# A nanobody against a DUF5666 domain-containing protein

A phenylalanine on one strand of the target, a DUF5666 domain-containing protein, meets three side chains of the starting nanobody at once.

Target sequence: MSLPNLDRLVATKGTKLVNDTTEVTATIAGIFVLEDTVFTSIKVSGTDAKSTYITTPATAIKAGALITGQGVLFSGVKLTSGSVNLILG

Starting nanobody: EVQLVESGGGLVQPGGSLRLSCAASGFTISPYAMSWVRQAPGKGLEWIGTILPNGYTLYNPSLKSLVTISRDNSKNTLYLQMNSLRAEDTATYYCAAMSVITTKGGDELYDYWGQGTTVTVSS

Computed backbone of the complex, before any changes:
Amino acid sequence: MSLPNLDRLVATKGTKLVNDTTEVTATIAGIFVLEDTVFTSIKVSGTDAKSTYITTPATAIKAGALITGQGVLFSGVKLTSGSVNLILG
Amino acid sequence: EVQLVESGGGLVQPGGSLRLSCAASGFTISPYAMSWVRQAPGKGLEWIGTILPNGYTLYNPSLKSLVTISRDNSKNTLYLQMNSLRAEDTATYYCAAMSVITTKGGDELYDYWGQGTTVTVSS
Repeated sequence: MSLPNLDRLVATKGTKLVNDTTEVTATIAGIFVLEDTVFTSIKVSGTDAKSTYITTPATAIKAGALITGQGVLFSGVKLTSGSVNLILG
Repeated sequence: EVQLVESGGGLVQPGGSLRLSCAASGFTISPYAMSWVRQAPGKGLEWIGTILPNGYTLYNPSLKSLVTISRDNSKNTLYLQMNSLRAEDTATYYCAAMSVITTKGGDELYDYWGQGTTVTVSS
């Protein structure tokens, strides 16, 4: 991944707040953590890849974190708890 | 040597405004997501907001109307504008730099931290 790929984070397709446990299926350029959040899944091409992008998956990710696919778009997100803002690609 | 140095803190009256600066040396802030975080006396860390390398800015929802984060890459400096200050905004304010990729559990979100600047809101 290089810094030019951050252009996808401009939110040209908008953003979506996720503050419940319902899985969101969408094309996602990035996930910004608004409250301390525990993820059930972060999918790439329909397959959960959470452990690739989060070193300690069972621990809450602190507010202020930004999770990107390093040039790969996510296909879905599901929370155990917390709140995130999805940057749609 | 990487350093982040905050300045602009001090005593301010309720209702006042204050602009904090965070000067970086030893690295260029332009490729980093830059954040402001504060810690009130006896409290935990509270994330204020983050500005991404492309200028997109995200804020703690409870503080969104009170703060503005900006960056000046030509001066390698991050700013926090705070308005309508209240006693509850008394805290040490830190800037921090984060690579856009890896979130670790617990306390390792940021690659670099400043030493903090103290803001006291008091009559």

All structures and binding changes here are computational predictions rather than observations. Numbering runs sequentially along each chain, not by an antibody scheme, and residues belong to the nanobody unless marked as the target's.

That phenylalanine, target F32, lies against framework W47 and against T50 and L58 of CDR2, the second of three binding loops. Each variant is compared with the parent sequence, meaning the best design so far.

## CDR2 and CDR3 across the site

The Y59W, I101T variant should bind about as well as the parent sequence, which is kept. In CDR2, either aromatic residue at 59 only grazes target L34. In CDR3, threonine gives up isoleucine's faint contacts with target L66, T68 and Q70, which apparently contribute little.

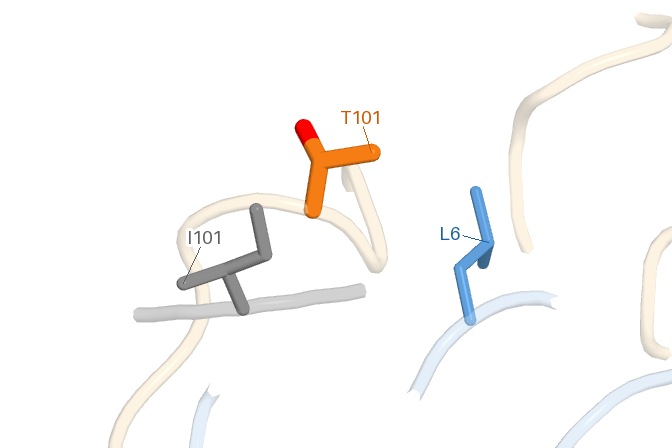
I101T near target L6, with the old binder laid onto the new pose, the old side chain gray, the new one orange and the target blue. Each close-up shows one of several predicted models, with close polar atoms joined by dashes; a bond that most other predictions lack is treated as absent in the text.

Swapping in T103V and E108P, both in CDR3, is predicted to strengthen binding, and both carry forward. Position 103 leaves target I61 and just brushes target Y53. Where E108 had no steady partner, proline rests on target G64 and A65. Its compact ring plausibly suits these small residues, though the two mutations are not separated here.

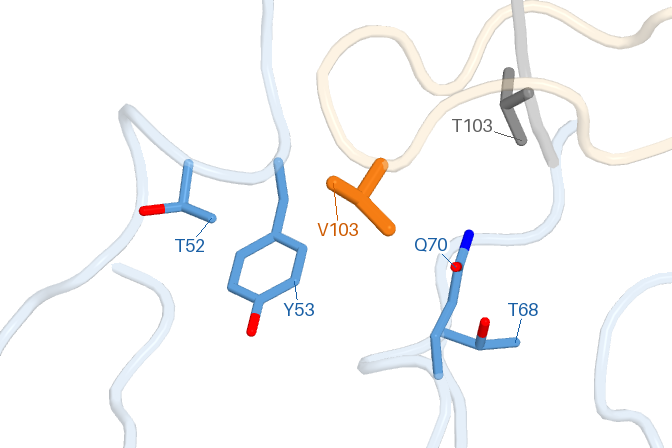
T103V with target T52, Y53, T68 and Q70, the old binder overlaid on the new pose.

## CDR1, the target's N-terminus and its strands

For P31M with L58F, the computed verdict is a gain, and both join the parent sequence. In CDR1, methionine only skims target L3 and L6, whereas proline packed against the former. Phenylalanine at 58 keeps leucine's contacts with target F32, L34 and N85 and adds target T15 and I87, while Y56 gains a hydrogen bond to the backbone of target G14. Fuller coverage of this largely nonpolar patch may explain the pair's advantage.

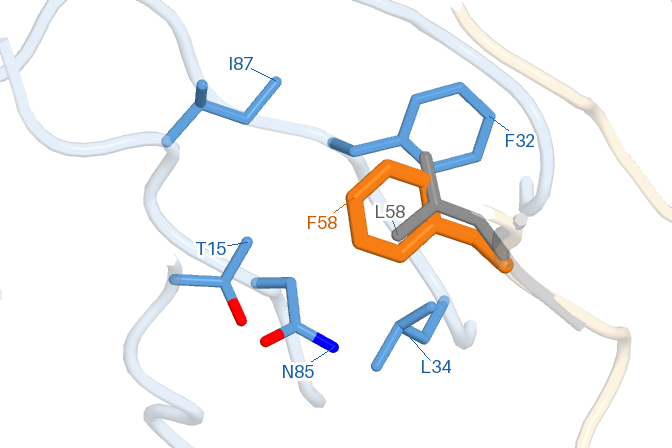
L58F among target T15, F32, L34, N85 and I87.

With M31D, modelled binding comes out stronger, so aspartate is retained. Like methionine, it hardly touches target L3. The gains lie elsewhere: Y32 hydrogen-bonds to the backbone of target M1, V100 meets target P4, and P108 reaches target K62. The benefit therefore seems indirect.

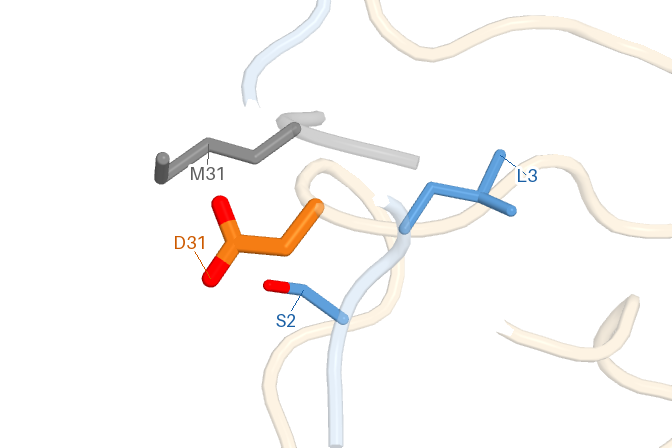
M31D beside target S2 and L3.

## The middle of CDR3

The K104A variant should bind less tightly than the parent sequence. Lysine lies against I54 in a target loop, whereas alanine merely brushes target T55, and the new Y32 bond and P108's contact with target K62 disappear. Lysine's long hydrocarbon stem probably supplies packing that a methyl group cannot.

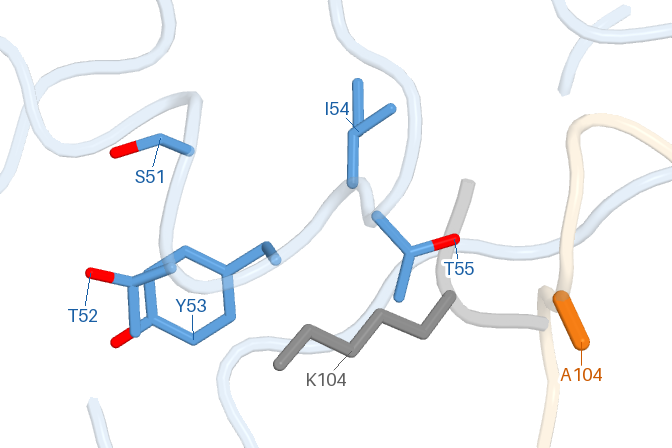
K104A with target S51 through T55.

## Around target F32 and L66

Introducing F58I and M98Y is expected to leave a far weaker binder. Isoleucine holds only target F32 from the patch that phenylalanine covered. In CDR3, tyrosine replaces a loosely engaged methionine, packs against target F32 and L66, and hydrogen-bonds to the backbone of target G64. The pose shifts, however, and these additions evidently fail to offset the losses.

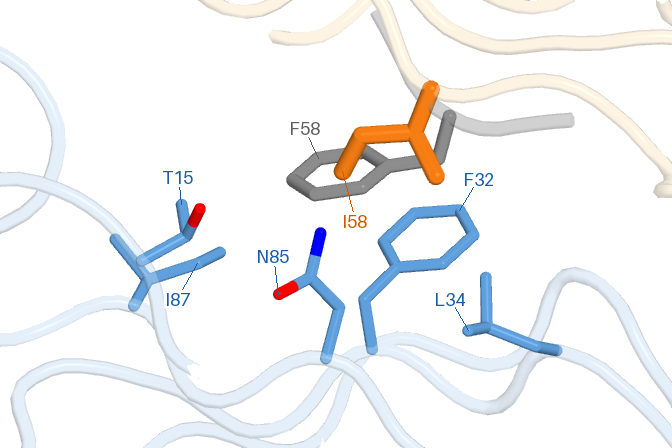
F58I with target T15, F32, L34, N85 and I87.

The predicted verdict on F58W with Y112W is a large loss. Tryptophan at 58 reaches the same partners as phenylalanine, but nearby Y56 loses target G14 and I87, perhaps through crowding. At the end of CDR3, W112 gives up tyrosine's hydrogen bond to the backbone of target M1. Either mutation could be responsible.

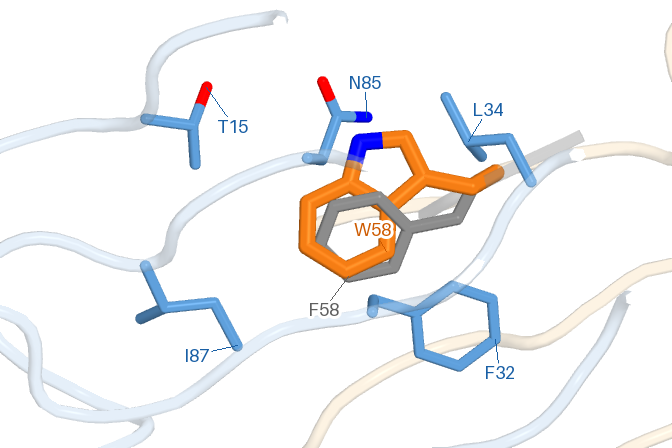
F58W against target T15, F32, L34, N85 and I87.

With F58Y and G105S, computed binding comes out far weaker. Tyrosine hydrogen-bonds to target N85 but leaves target T15, the pose moves, and Y56 again loses target G14 and I87. Position 105 in CDR3 only skims the region around target T56 as either glycine or serine. A new hydrogen bond need not repay the packing lost alongside it.

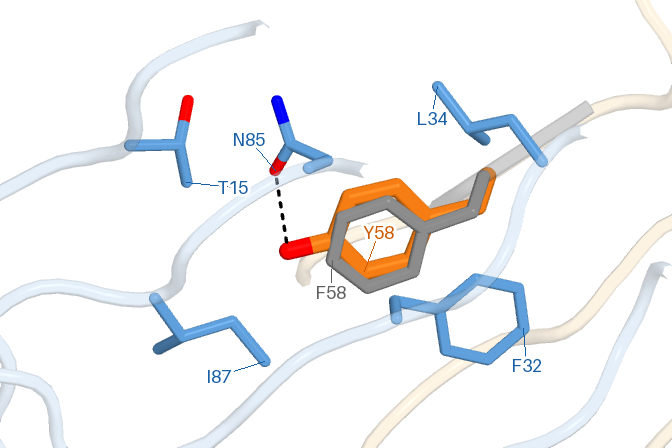
F58Y beside target T15, F32, L34, N85 and I87.

The M98E variant should bind less tightly than the parent sequence. Like methionine, glutamate makes only glancing contacts around target G64 and L66, and V100 loses target P4. A likely cost is placing a charge near nonpolar surface with no partner to compensate.

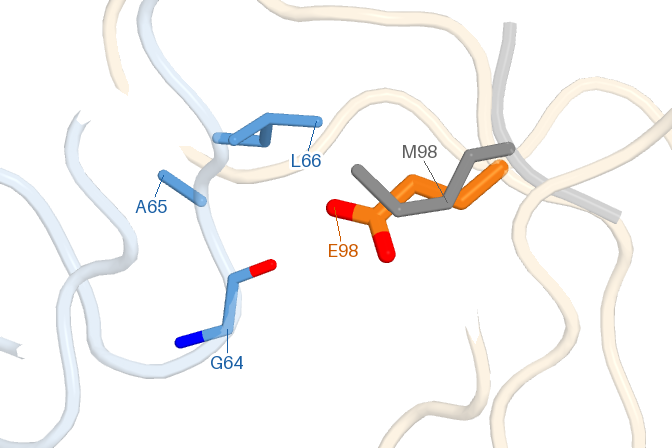
M98E near target G64, A65 and L66.

Swapping in F58N and Y110W is predicted to weaken binding greatly. Asparagine keeps target F32 and L34 and hydrogen-bonds to target N85, but lets go of target T15 and I87. In CDR3, position 110 scarcely reaches target G64 with either ring, so suspicion falls mainly on the smaller, polar residue at 58.

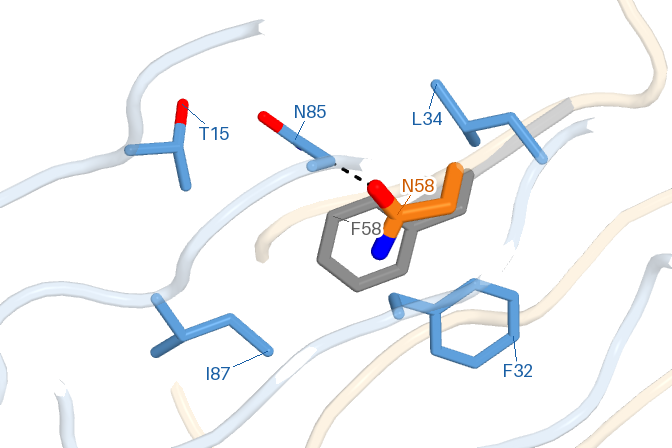
F58N among target T15, F32, L34, N85 and I87.

## Along target K62 to L66

For P108Y, the computed verdict is a loss. Proline contacts target K62, G64 and A65, and tyrosine retains only the first. New contacts from T102 to target Q70 and from V103 to target A65 do not compensate, suggesting that proline's close fit or its restraint of the loop matters.

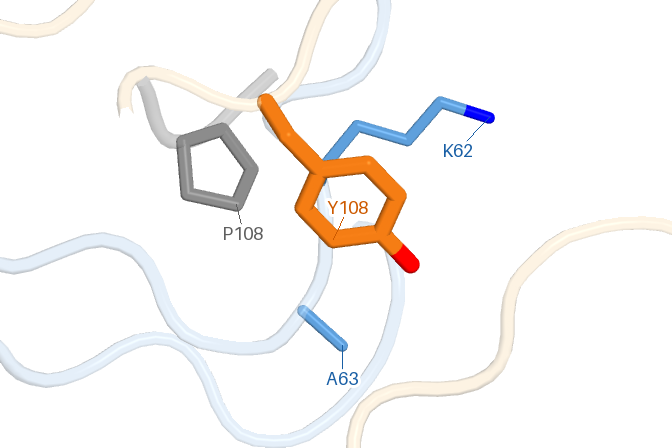
P108Y with target K62 and A63, the old binder overlaid on the new pose.

With L52F and D107W, predicted binding comes out far weaker. In CDR2, phenylalanine turns light contacts with target L9, F32, L66 and I87 into firm packing, but Y56 loses target I87 and F58 loses target L34. In CDR3, tryptophan still lies against target K62 but lacks aspartate's complementary charge. Crowding and lost attraction are both plausible causes.

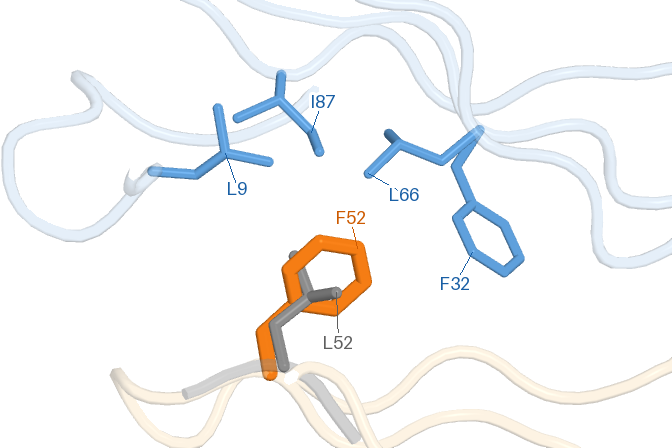
L52F among target L9, F32, L66 and I87.

The A33L variant should bind about as well as the parent sequence and is not adopted. Leucine extends from CDR1 to target L66, where alanine had no steady contact. Meanwhile Y32 loses its bond to target M1 and Y56 leaves target I87, so the changes may cancel.

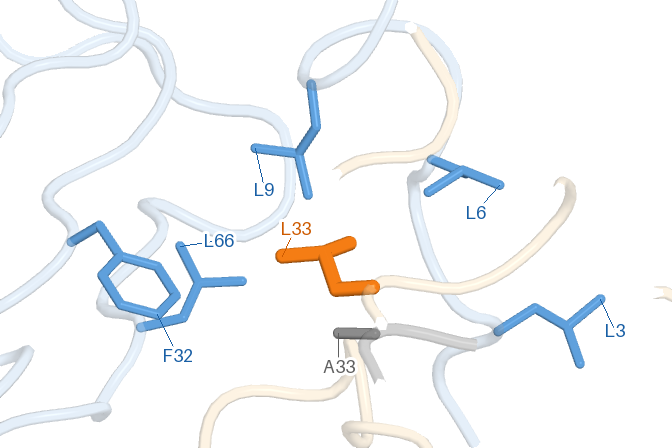
A33L with target L3, L6, L9, F32 and L66.

Combining T50E with P108Y is expected to leave a far weaker binder. In the parent sequence, T50 rests on target F32 and P108 on target K62, G64 and A65, but this variant cannot be placed reliably enough to read new contacts. Since P108Y alone costs less, a charge beside the target's aromatic ring may add to the damage.

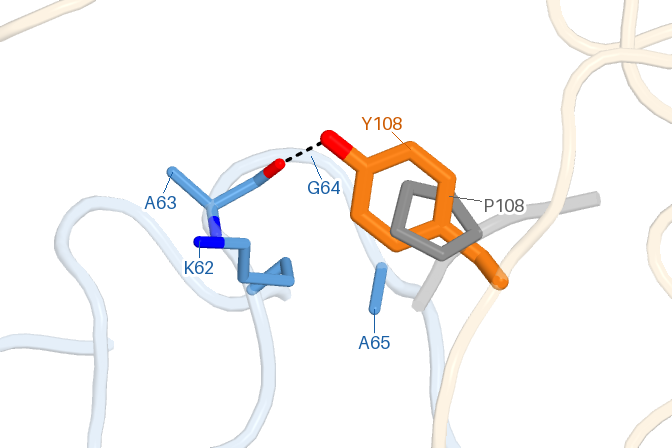
P108Y with target K62 through A65.

The modelled verdict on P108L is a loss. Leucine keeps target G64 but gives up target K62 and A65. Being nonpolar is apparently not enough here, which again points to proline's shape or rigidity.

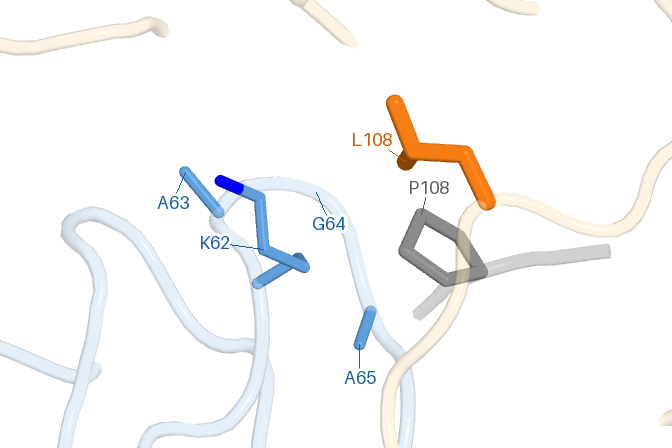
P108L beside target K62 through A65.

## The patch around target N85 and I87

With F58V alone, computed binding comes out far weaker. Valine touches only target F32, and Y56 exchanges its hydrogen bonds to target T12 and G14 for one to target T15. A short, branched side chain seems unable to span the patch.

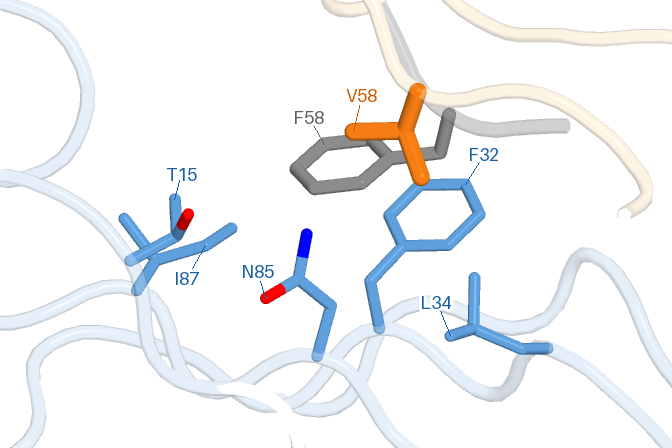
F58V with target T15, F32, L34, N85 and I87.

The single F58Y variant should bind far less tightly than the parent sequence. Tyrosine again bonds to target N85, while losing target T15 and I87, and W47 loses target L34. Its only addition is a hydroxyl, so accommodating that group probably disturbs the packing. G105S is thus not needed for a large predicted loss.

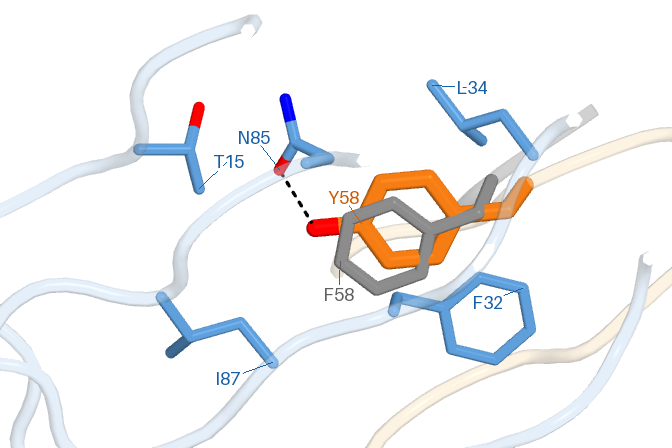
F58Y among target T15, F32, L34, N85 and I87.

## The target loops facing CDR3 and CDR2

Swapping in G105T and P108Y is predicted to weaken binding. Threonine, like glycine, only brushes the loop around target T55 and T56. Tyrosine contacts target K62 and G64 but misses target A65. The result resembles P108Y alone, with no sign of rescue by threonine.

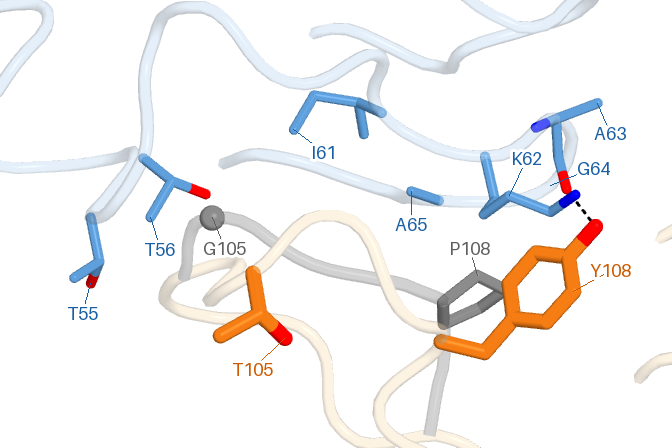
P108Y and G105T with target T55, T56 and I61 through A65.

For P53F, the computed verdict is neutral, and the parent sequence stays. This CDR2 position keeps target L6 and adds target L9, while V100 trades target P4 for target L6 and Y32 loses its bond to target M1. The larger side chain appears to redistribute contacts without net benefit.

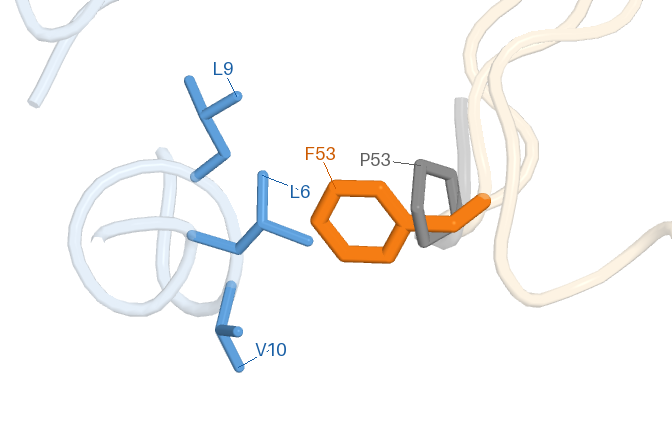
P53F near target L6, L9 and V10.

## The interface as a whole

The best design carries P31D, L58F, T103V and E108P relative to the start. It is predicted to bind far better, with moderate confidence in the modelled interface.

Final sequence: EVQLVESGGGLVQPGGSLRLSCAASGFTISDYAMSWVRQAPGKGLEWIGTILPNGYTFYNPSLKSLVTISRDNSKNTLYLQMNSLRAEDTATYYCAAMSVITVKGGDPLYDYWGQGTTVTVSS

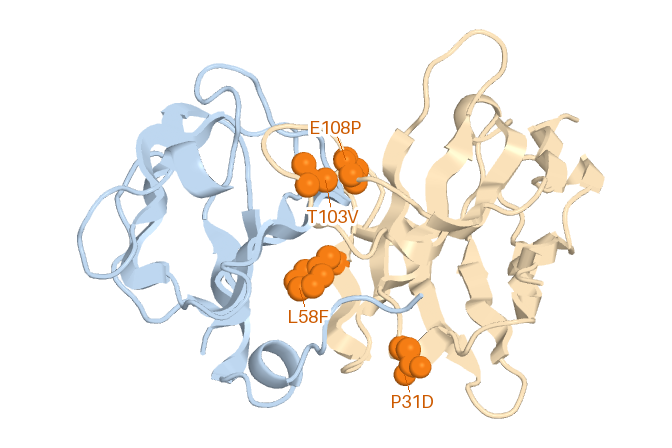
The final complex, with the target pale blue, the binder pale orange and side chains that differ from the start as orange spheres.

The predictions most clearly favor phenylalanine at 58, spanning target T15, F32, L34, N85 and I87. Around it, aromatic W47 and small, uncharged T50 cover target F32, while N54 and Y56 hydrogen-bond to target L9, T12 and G14. In CDR3, they favor proline at 108 against target K62, G64 and A65, lysine over alanine at 104, and methionine over glutamate at 98. Acidic D107 sits by target K62, though its role is not isolated. Y32, V100 and Y112 hold the target's N-terminus, with aspartate preferred to methionine at nearby position 31.

The predictions argue against shrinking F58 or adding a hydroxyl to it, and against larger replacements for P108. Paired mutations also cast doubt on tryptophan at 58, charge at 50 and bulk at 52 or 107. Extra hydrophobic contact from 33 or 53 brings no expected gain, so each new contact is best weighed against what its neighbors give up.